# Reading the interface of a minibinder against a bacterial IrrE-like protein

The target is a bacterial IrrE N-terminal-like domain-containing protein, and the sequence here may be just one domain of it.

Target sequence: MLADPMSAKLTRFVQEIGIPVHLADLPDPTFLPGIDIRFGELIVDEKRLLYPGDLLHEAGHVAVTDPAERQLEKLDPQPGDEMATLAWSYAAARHLGIPVEVVFHPDGYKGDAEALIENFSAGRYIGVPLLQYYGMCYEPKLAAEEGVDPFPNMLRWLR

The site combines loops with neighbouring helices and is met by an 83-residue minibinder.

Starting binder: MTKEDFEKLENIAKKMLKNDARLREVVDINEKLTYDEAFEEFLDYVDETIELLEEEGVDLKKIPKELLKNIIMDFLIIYLKFQ

In silico complex, binder last:
């Protein structure tokens, strides 16, 4: 379907976890180039998609949104969802075995992509407490106590 | 915490930033700090934020204390940076 292999791989993952992905023209401006979220589904304009990893970032926002609000025409994220989304997209990159720089690319994150990579690589798991509060993963100490695999292993991909 | 509770948290953090010159200084240099350095700079603000949330009527008793502190810490370190 998508011509770019990385975009195709990420789309397949997003669909597998239960988030529909549709191809369409997006002539109006979007928050991230070539991607929009409507009714809990991703709309992708392949001609305008600059960074395949943005698929994981936008899927992360859908994934961490309260299920009761996920299907709204426009996603209405609560304050703080960005930090959960950062951790979620890191876990997705690790799960797929792709370079984390695909997600944390230098043209995004207000210039903080390198710092985010350094923190996650060093085990400073920013956003993981919120994902744990949502029941989506366990930080390392709790995971050891529960006998399960810790973050970046995800117990569930959708909140 | 509900969406409304997170909105209260956001407003508290913004008020603290507006009224506390030391916090503005720390946020201004935060992009140059490691997580451990930022953690040390924000410790006292985590406790203050929790007290202010409770004053706003947010029920925090159902959240384990260490998890709550870590959520608030991440909020202050990262969320204010991405505003």
């Amino acid at each position: 379907m998508l011509a770019d292999p990385m975009s195709a791989k990420l789309t397949r993952f997003v669909q597998e976890i239960g988030i529909p992905v549709h191809l369409a023209d997006l002539p109006d401006p979007t928050f991230l180039p070539g991607i929009d979220i409507r009714f809990g589904e991703l709309i992708v304009d392949e001609k305008r998609l600059l960074y395949p990893g943005d698929l994981l970032h936008e899927a992360g926002h859908v994934a961490v949104t309260d299920p009761a609000e996920r299907q709204l025409e426009k996603l209405d994220p609560q304050p703080g969802d960005e930090m959960a989304t950062l951790a979620w997209s890191y876990a997705a990159a690790r799960h797929l075995g792709i370079p984390v720089e695909v997600v944390f690319h230098p043209d995004g994150y207000k210039g903080d992509a390198e710092a985010l990579i350094e923190n996650f690589s060093a085990g400073r798991y920013i956003g993981v407490p919120l994902l744990q509060y949502y029941g989506m993963c366990y930080e390392p100490k709790l995971a050891a106590e529960e006998g399960v695999d810790p973050f970046p292993n995800m117990l569930r991909w959708l909140r | 915490m509900t969406k409304e509770d997170f909105e209260k948290l956001e407003n508290i953090a913004k008020k603290m930033l507006k009224n506390d010159a030391r916090l503005r200084e720390v946020v201004d240099i935060n992009e140059k700090l490691t997580y451990d350095e930022a953690f040390e700079e924000f410790l006292d603000y985590v406790d203050e934020t929790i007290e202010l949330l409770e004053e706003e009527g947010v029920d925090l008793k159902k959240i384990p204390k260490e998890l709550l502190k870590n959520i608030i810490m991440d909020f202050l370190i990262i969320y204010l940076k991405f505003q």

At the outset, binder helix 1 lies along the target loop carrying D76, Q78 and P79, while helix 4 covers target M83, I126, P129 and Y133. All structures and binding effects here come from computation, not measurement. Each round edits the template, meaning the best design so far, and is judged against it.

## Round 1: I63F

Q: Is I63F expected to be affinity-enhancing or affinity-reducing?

A: Expected to be reducing. Binder I63 sits in a loop against target Y133, and phenylalanine keeps that contact, while binder F6 gains target G80 and L130. These contacts do not explain the decline. The starting design remains the template.

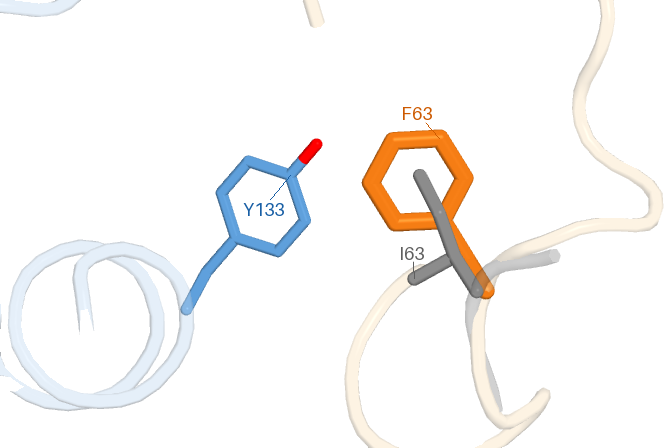
I63F beside target Y133, with the old side chain gray, the new one orange and target residues blue. In every panel, a dashed line is a polar contact in that particular model; a bond that most other predictions lack is treated as absent in the text.

## Round 2: K3L

Q: How would K3L change the binder's engagement with the target?

A: It leaves predicted engagement about the same. In helix 1, binder K3 forms a salt bridge with target D76 and hydrogen-bonds to its backbone. Leucine can do neither, though it still meets target Q78. Binder F6 and E7 lose target P79, but F6 gains target G80 and L130, which may compensate. The template keeps K3.

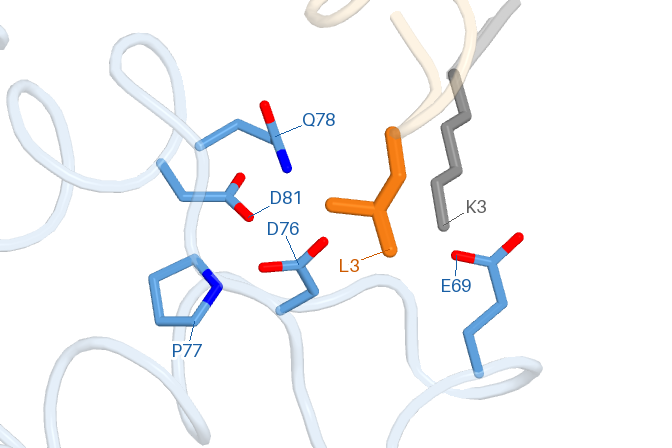
K3L with target E69, D76 and Q78.

## Round 3: K3H and D74L

Q: What are K3H and D74L likely to do to binding?

A: Likely diminish it greatly, as modelled. The variant has no reliable placement on the target. In the template, D74 on helix 4 lies against target M83, I126 and P129 and hydrogen-bonds to the backbone of target G127. Leucine cannot supply that bond, and histidine is a poor salt-bridging substitute for lysine. Either edit could be responsible, and neither is kept.

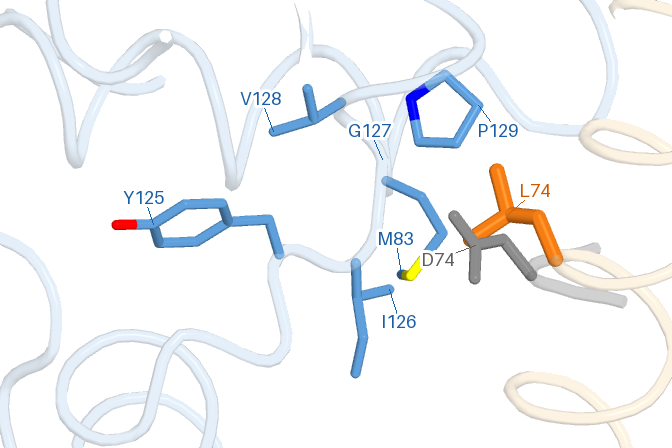
D74L among target M83, I126, G127 and P129.

## Round 4: E7Y and L67Y

Q: Does pairing E7Y with L67Y raise, lower or preserve binding?

A: It lowers predicted binding. Binder position 7, in helix 1, touches target P79 with either side chain. On helix 4, L67 rests against target P129, Q132 and Y133, and tyrosine exchanges P129 for target L142. The whole binder also shifts. The effects of the edits cannot be separated, and both are dropped.

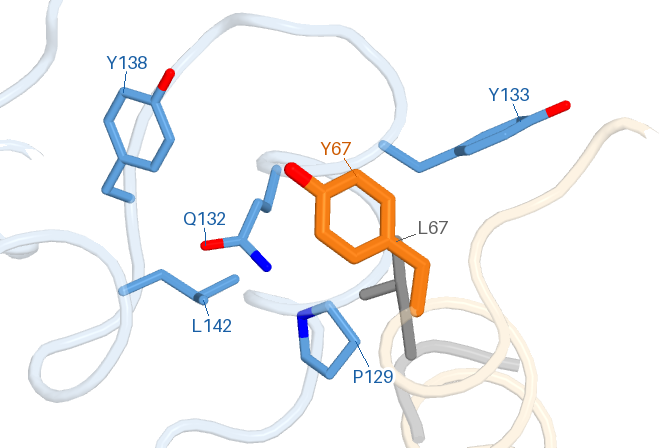
L67Y near target P129, Q132, Y133 and L142.

## Round 5: K3T and L67F

Q: Would the binder bind better or worse after K3T and L67F?

A: Far worse, by prediction, with no dependable bound arrangement. Threonine lacks the charge that pairs binder K3 with target D76, and phenylalanine puts a rigid ring where leucine meets target P129. Either might contribute. The template stands.

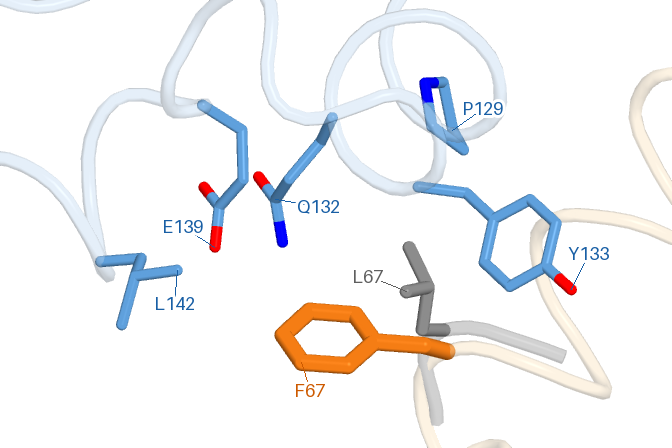
L67F, with the variant laid onto the earlier design's pose, near target P129, Q132 and Y133.

## Round 6: L67W

Q: Is L67W expected to be affinity-enhancing or affinity-reducing?

A: Expected to be strongly reducing. Tryptophan keeps target Q132 and Y133 and reaches L142, but gives up P129. On this template, the compact leucine may fit beside that proline better than a broad ring does. Binder L67 stays.

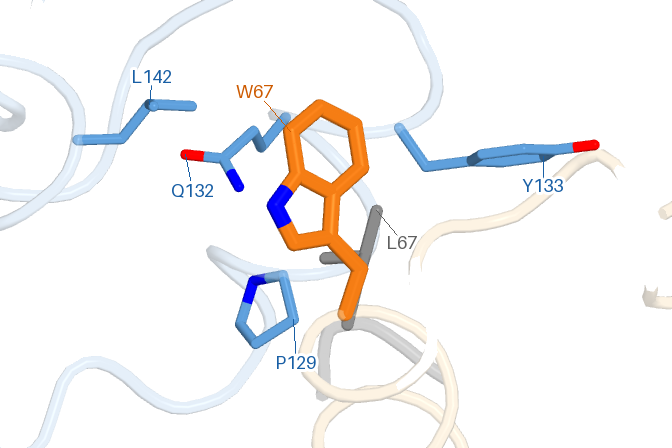
L67W with target P129, Q132, Y133 and L142.

## Round 7: F75E

Q: How would F75E change the binder's engagement with the target?

A: It weakens predicted engagement. Binder F75, on helix 4, presses against target P79, G80 and M83, whereas glutamate only grazes target P79, G80 and L130. This largely nonpolar patch probably offers a carboxylate little in return for shedding water. The template keeps F75.

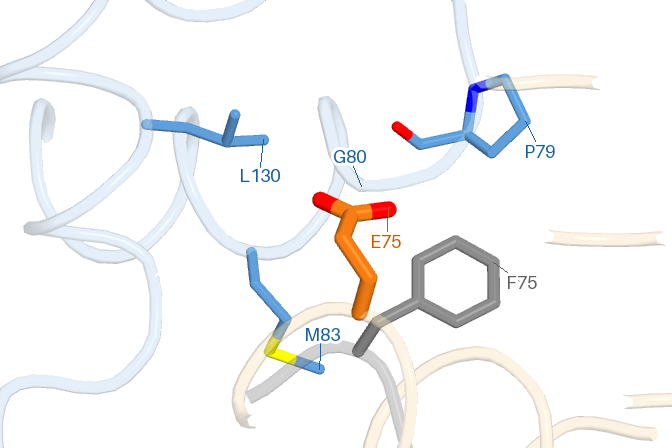
F75E facing target P79, G80, M83 and L130.

## Round 8: I78F

Q: What's I78F likely to do to binding?

A: Likely enhance it, as computed. Binder I78, on helix 4, contacts only target I126. Phenylalanine holds that contact and extends to target E82 and M83, suggesting that the ring fills space isoleucine leaves open. Elsewhere, binder K3 adds a salt bridge to target E69, and binder F6 gains target L130 and Y133. This variant becomes the template.

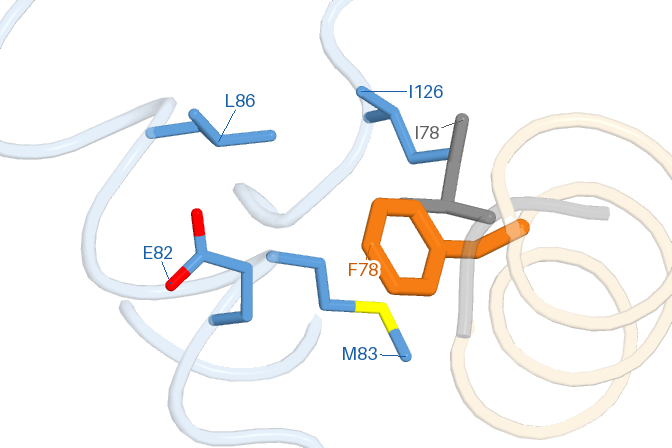
I78F among target E82, M83, L86 and I126.

## Round 9: F75P

Q: Does F75P raise, lower or preserve binding to the target?

A: It sharply lowers predicted binding, and no convincing complex emerges. Proline removes the ring that covers target P79, G80 and M83. It also lacks the backbone NH needed for helical hydrogen bonding, so it may distort binder helix 4. The edit is dropped.

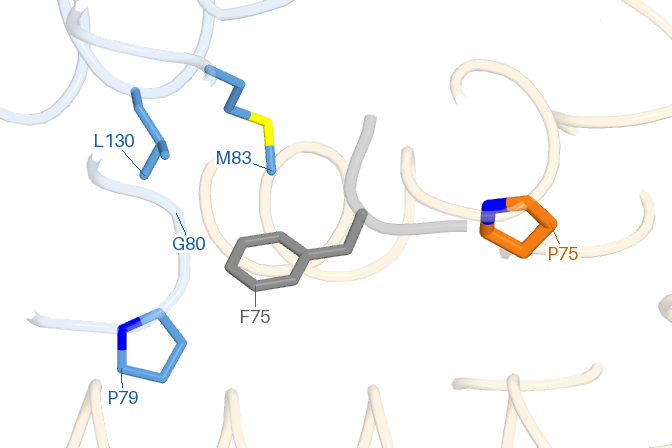
F75P, with the variant laid onto the earlier design's pose, near target P79, G80 and M83.

## Round 10: L67W alongside F78

Q: Would the binder, now carrying F78, bind better or worse after L67W?

A: Neither, it is predicted to be similar. Tryptophan again trades target P129 for L142, yet the heavy penalty of round 6 is absent. Its own contacts do not explain the difference, and its cost appears to depend on the surrounding design. The template retains L67.

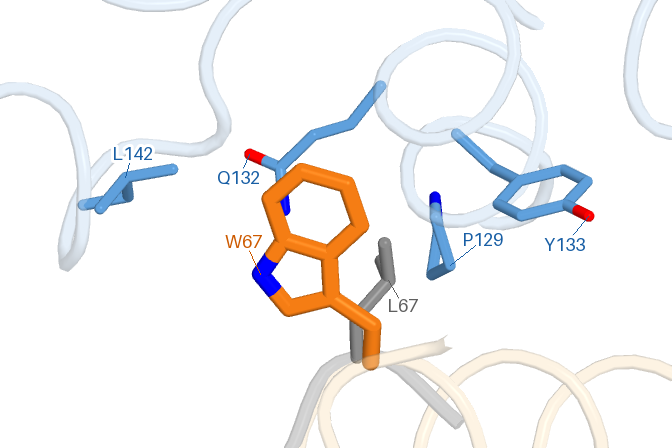
L67W beside target P129, Q132, Y133 and L142.

## Round 11: L67K and F75L

Q: Are L67K and F75L together expected to be affinity-enhancing or affinity-reducing?

A: Expected to be strongly reducing. The binder can no longer be placed with confidence. Lysine brings charge to a position facing target P129 and Y133, while leucine offers target P79, G80 and M83 less surface than phenylalanine. Both are plausible causes, and neither edit carries forward.

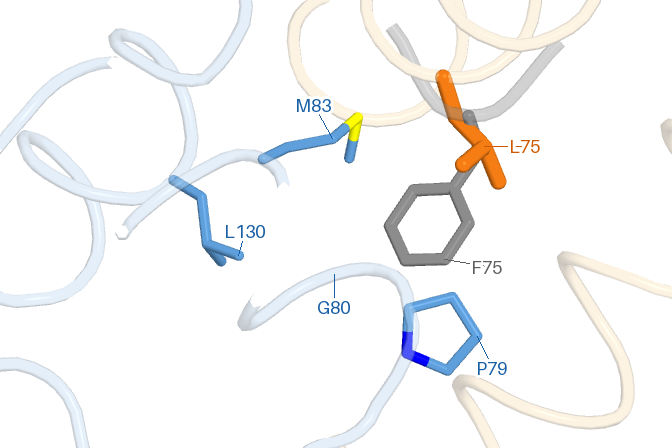
F75L with target P79, G80, M83 and L130.

## Round 12: E10A and T34P

Q: How would E10A and T34P change the binder's engagement with the target?

A: They greatly strengthen predicted engagement. In helix 1, alanine keeps the contact with target P79 while removing a charge beside that nonpolar ring. Binder loop residue T34 has no consistent partner, and proline merely brushes target R124. However, neighbouring binder Y35 gains a hydrogen bond to the backbone of target Y125 and a contact with target P129.

Proline may stiffen the loop in a shape that presents Y35 well, but neither edit is tried alone, so the credit belongs to the pair. Both join I78F in the template.

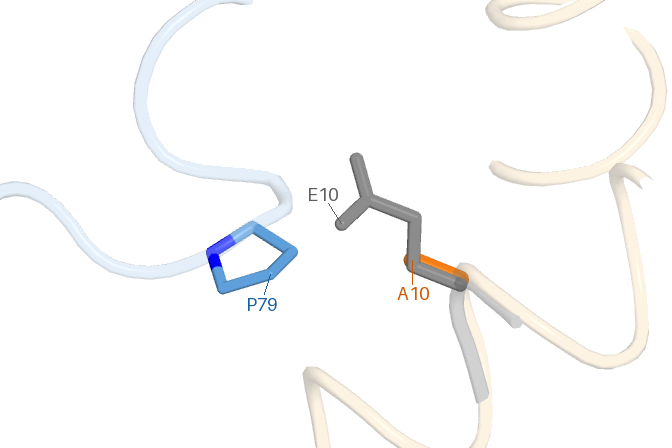
E10A beside target P79.

## Round 13: M73D and K81Y

Q: What are M73D and K81Y likely to do to binding?

A: Likely diminish it greatly, by prediction. Binder M73 only skims target R124, and aspartate has no lasting contact. Binder position 81 stays marginally in touch with target D112. Yet binder Y35 loses its bond to target Y125 and its contact with target P129, so the harm may be indirect, through altered support for that loop. Both edits are dropped.

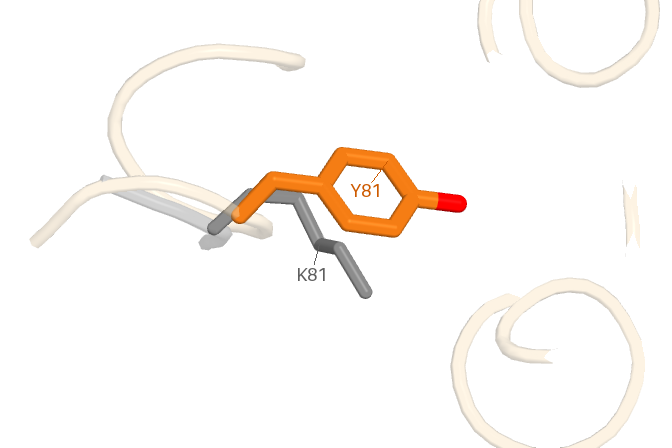
K81Y, with no target residue close enough to be drawn.

## Round 14: K32L

Q: Does K32L raise, lower or preserve binding to the target?

A: It roughly preserves predicted binding. Binder K32, in helix 2, just reaches target N119 and R124. Leucine settles against target E118 and N119, and binder E31 also nestles against that asparagine. These polar partners may offer little reward for a hydrophobic side chain. The template keeps K32.

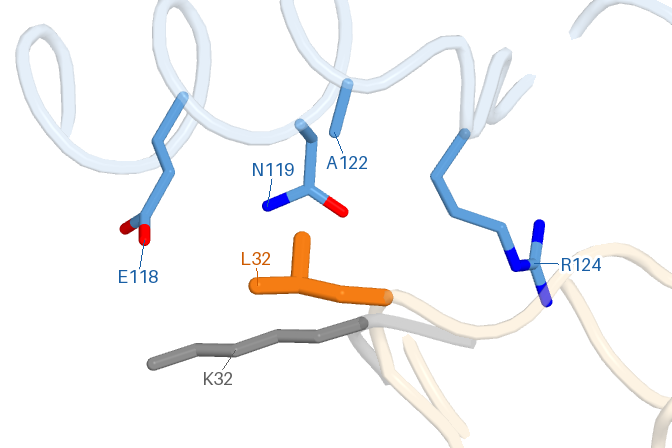
K32L near target E118, N119, A122 and R124.

## Round 15: E31Y

Q: Would the binder bind better or worse after E31Y?

A: Neither, it is expected to be similar. Binder E31, in helix 2, hydrogen-bonds to target N119. With tyrosine, a backbone hydrogen bond maintains the link, which may be why the side chain matters little. The template keeps E31.

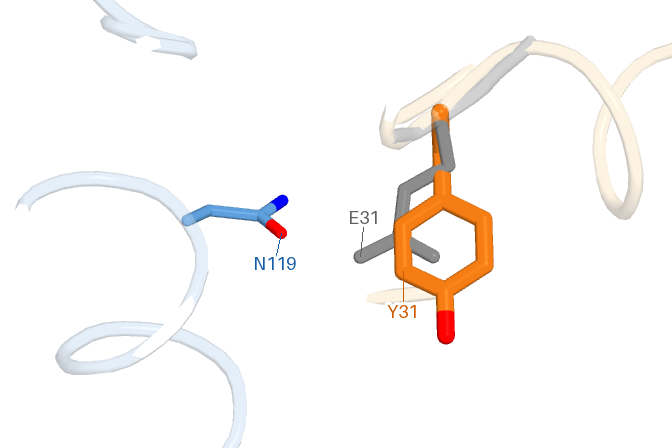
E31Y beside target N119.

## The resulting design: E10A, T34P and I78F

The best design overall is the template from round 12. It is predicted to bind far better than the start, and its interface is modelled with confidence.

Final binder: MTKEDFEKLANIAKKMLKNDARLREVVDINEKLPYDEAFEEFLDYVDETIELLEEEGVDLKKIPKELLKNIIMDFLIFYLKFQ

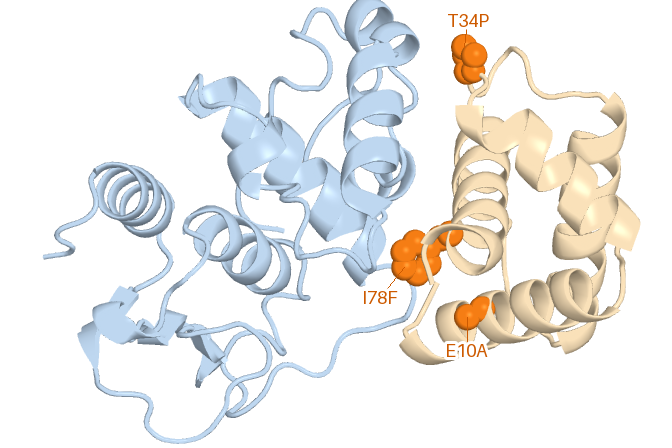
The whole final complex, with the target pale blue, the binder pale orange and the side chains changed by E10A, T34P and I78F as orange spheres.

## What this target wants from a binder

The predictions favor a mostly hydrophobic face on binder helix 4. Aliphatic L67 and I71 meet target P129 and Y133, aromatic F75 covers target P79, G80 and M83, and aromatic F78 spans target E82, M83 and I126. Within that face, binder D74 supplies a hydrogen-bond acceptor for the backbone of target G127, though its contribution is never isolated.

Around this core, they favor a small A10 together with a rigid P34 in the binder, with Y35 bonded to the backbone of target Y125. Binder F6 adds a ring against target Q78, P79, L130 and Y133. Binder K3 pairs with target E69 and D76, although leucine serves about equally on the starting design. Binder positions 31 and 32 also tolerate the edits tried.

They argue against glutamate or proline at binder position 75 and phenylalanine at 63. Designs with a ring at 67 are at best unchanged and sometimes far worse. The pairs K3H with D74L, L67K with F75L, and M73D with K81Y are also strongly disfavored, the last a reminder that residues with little target contact can still matter to predicted binding.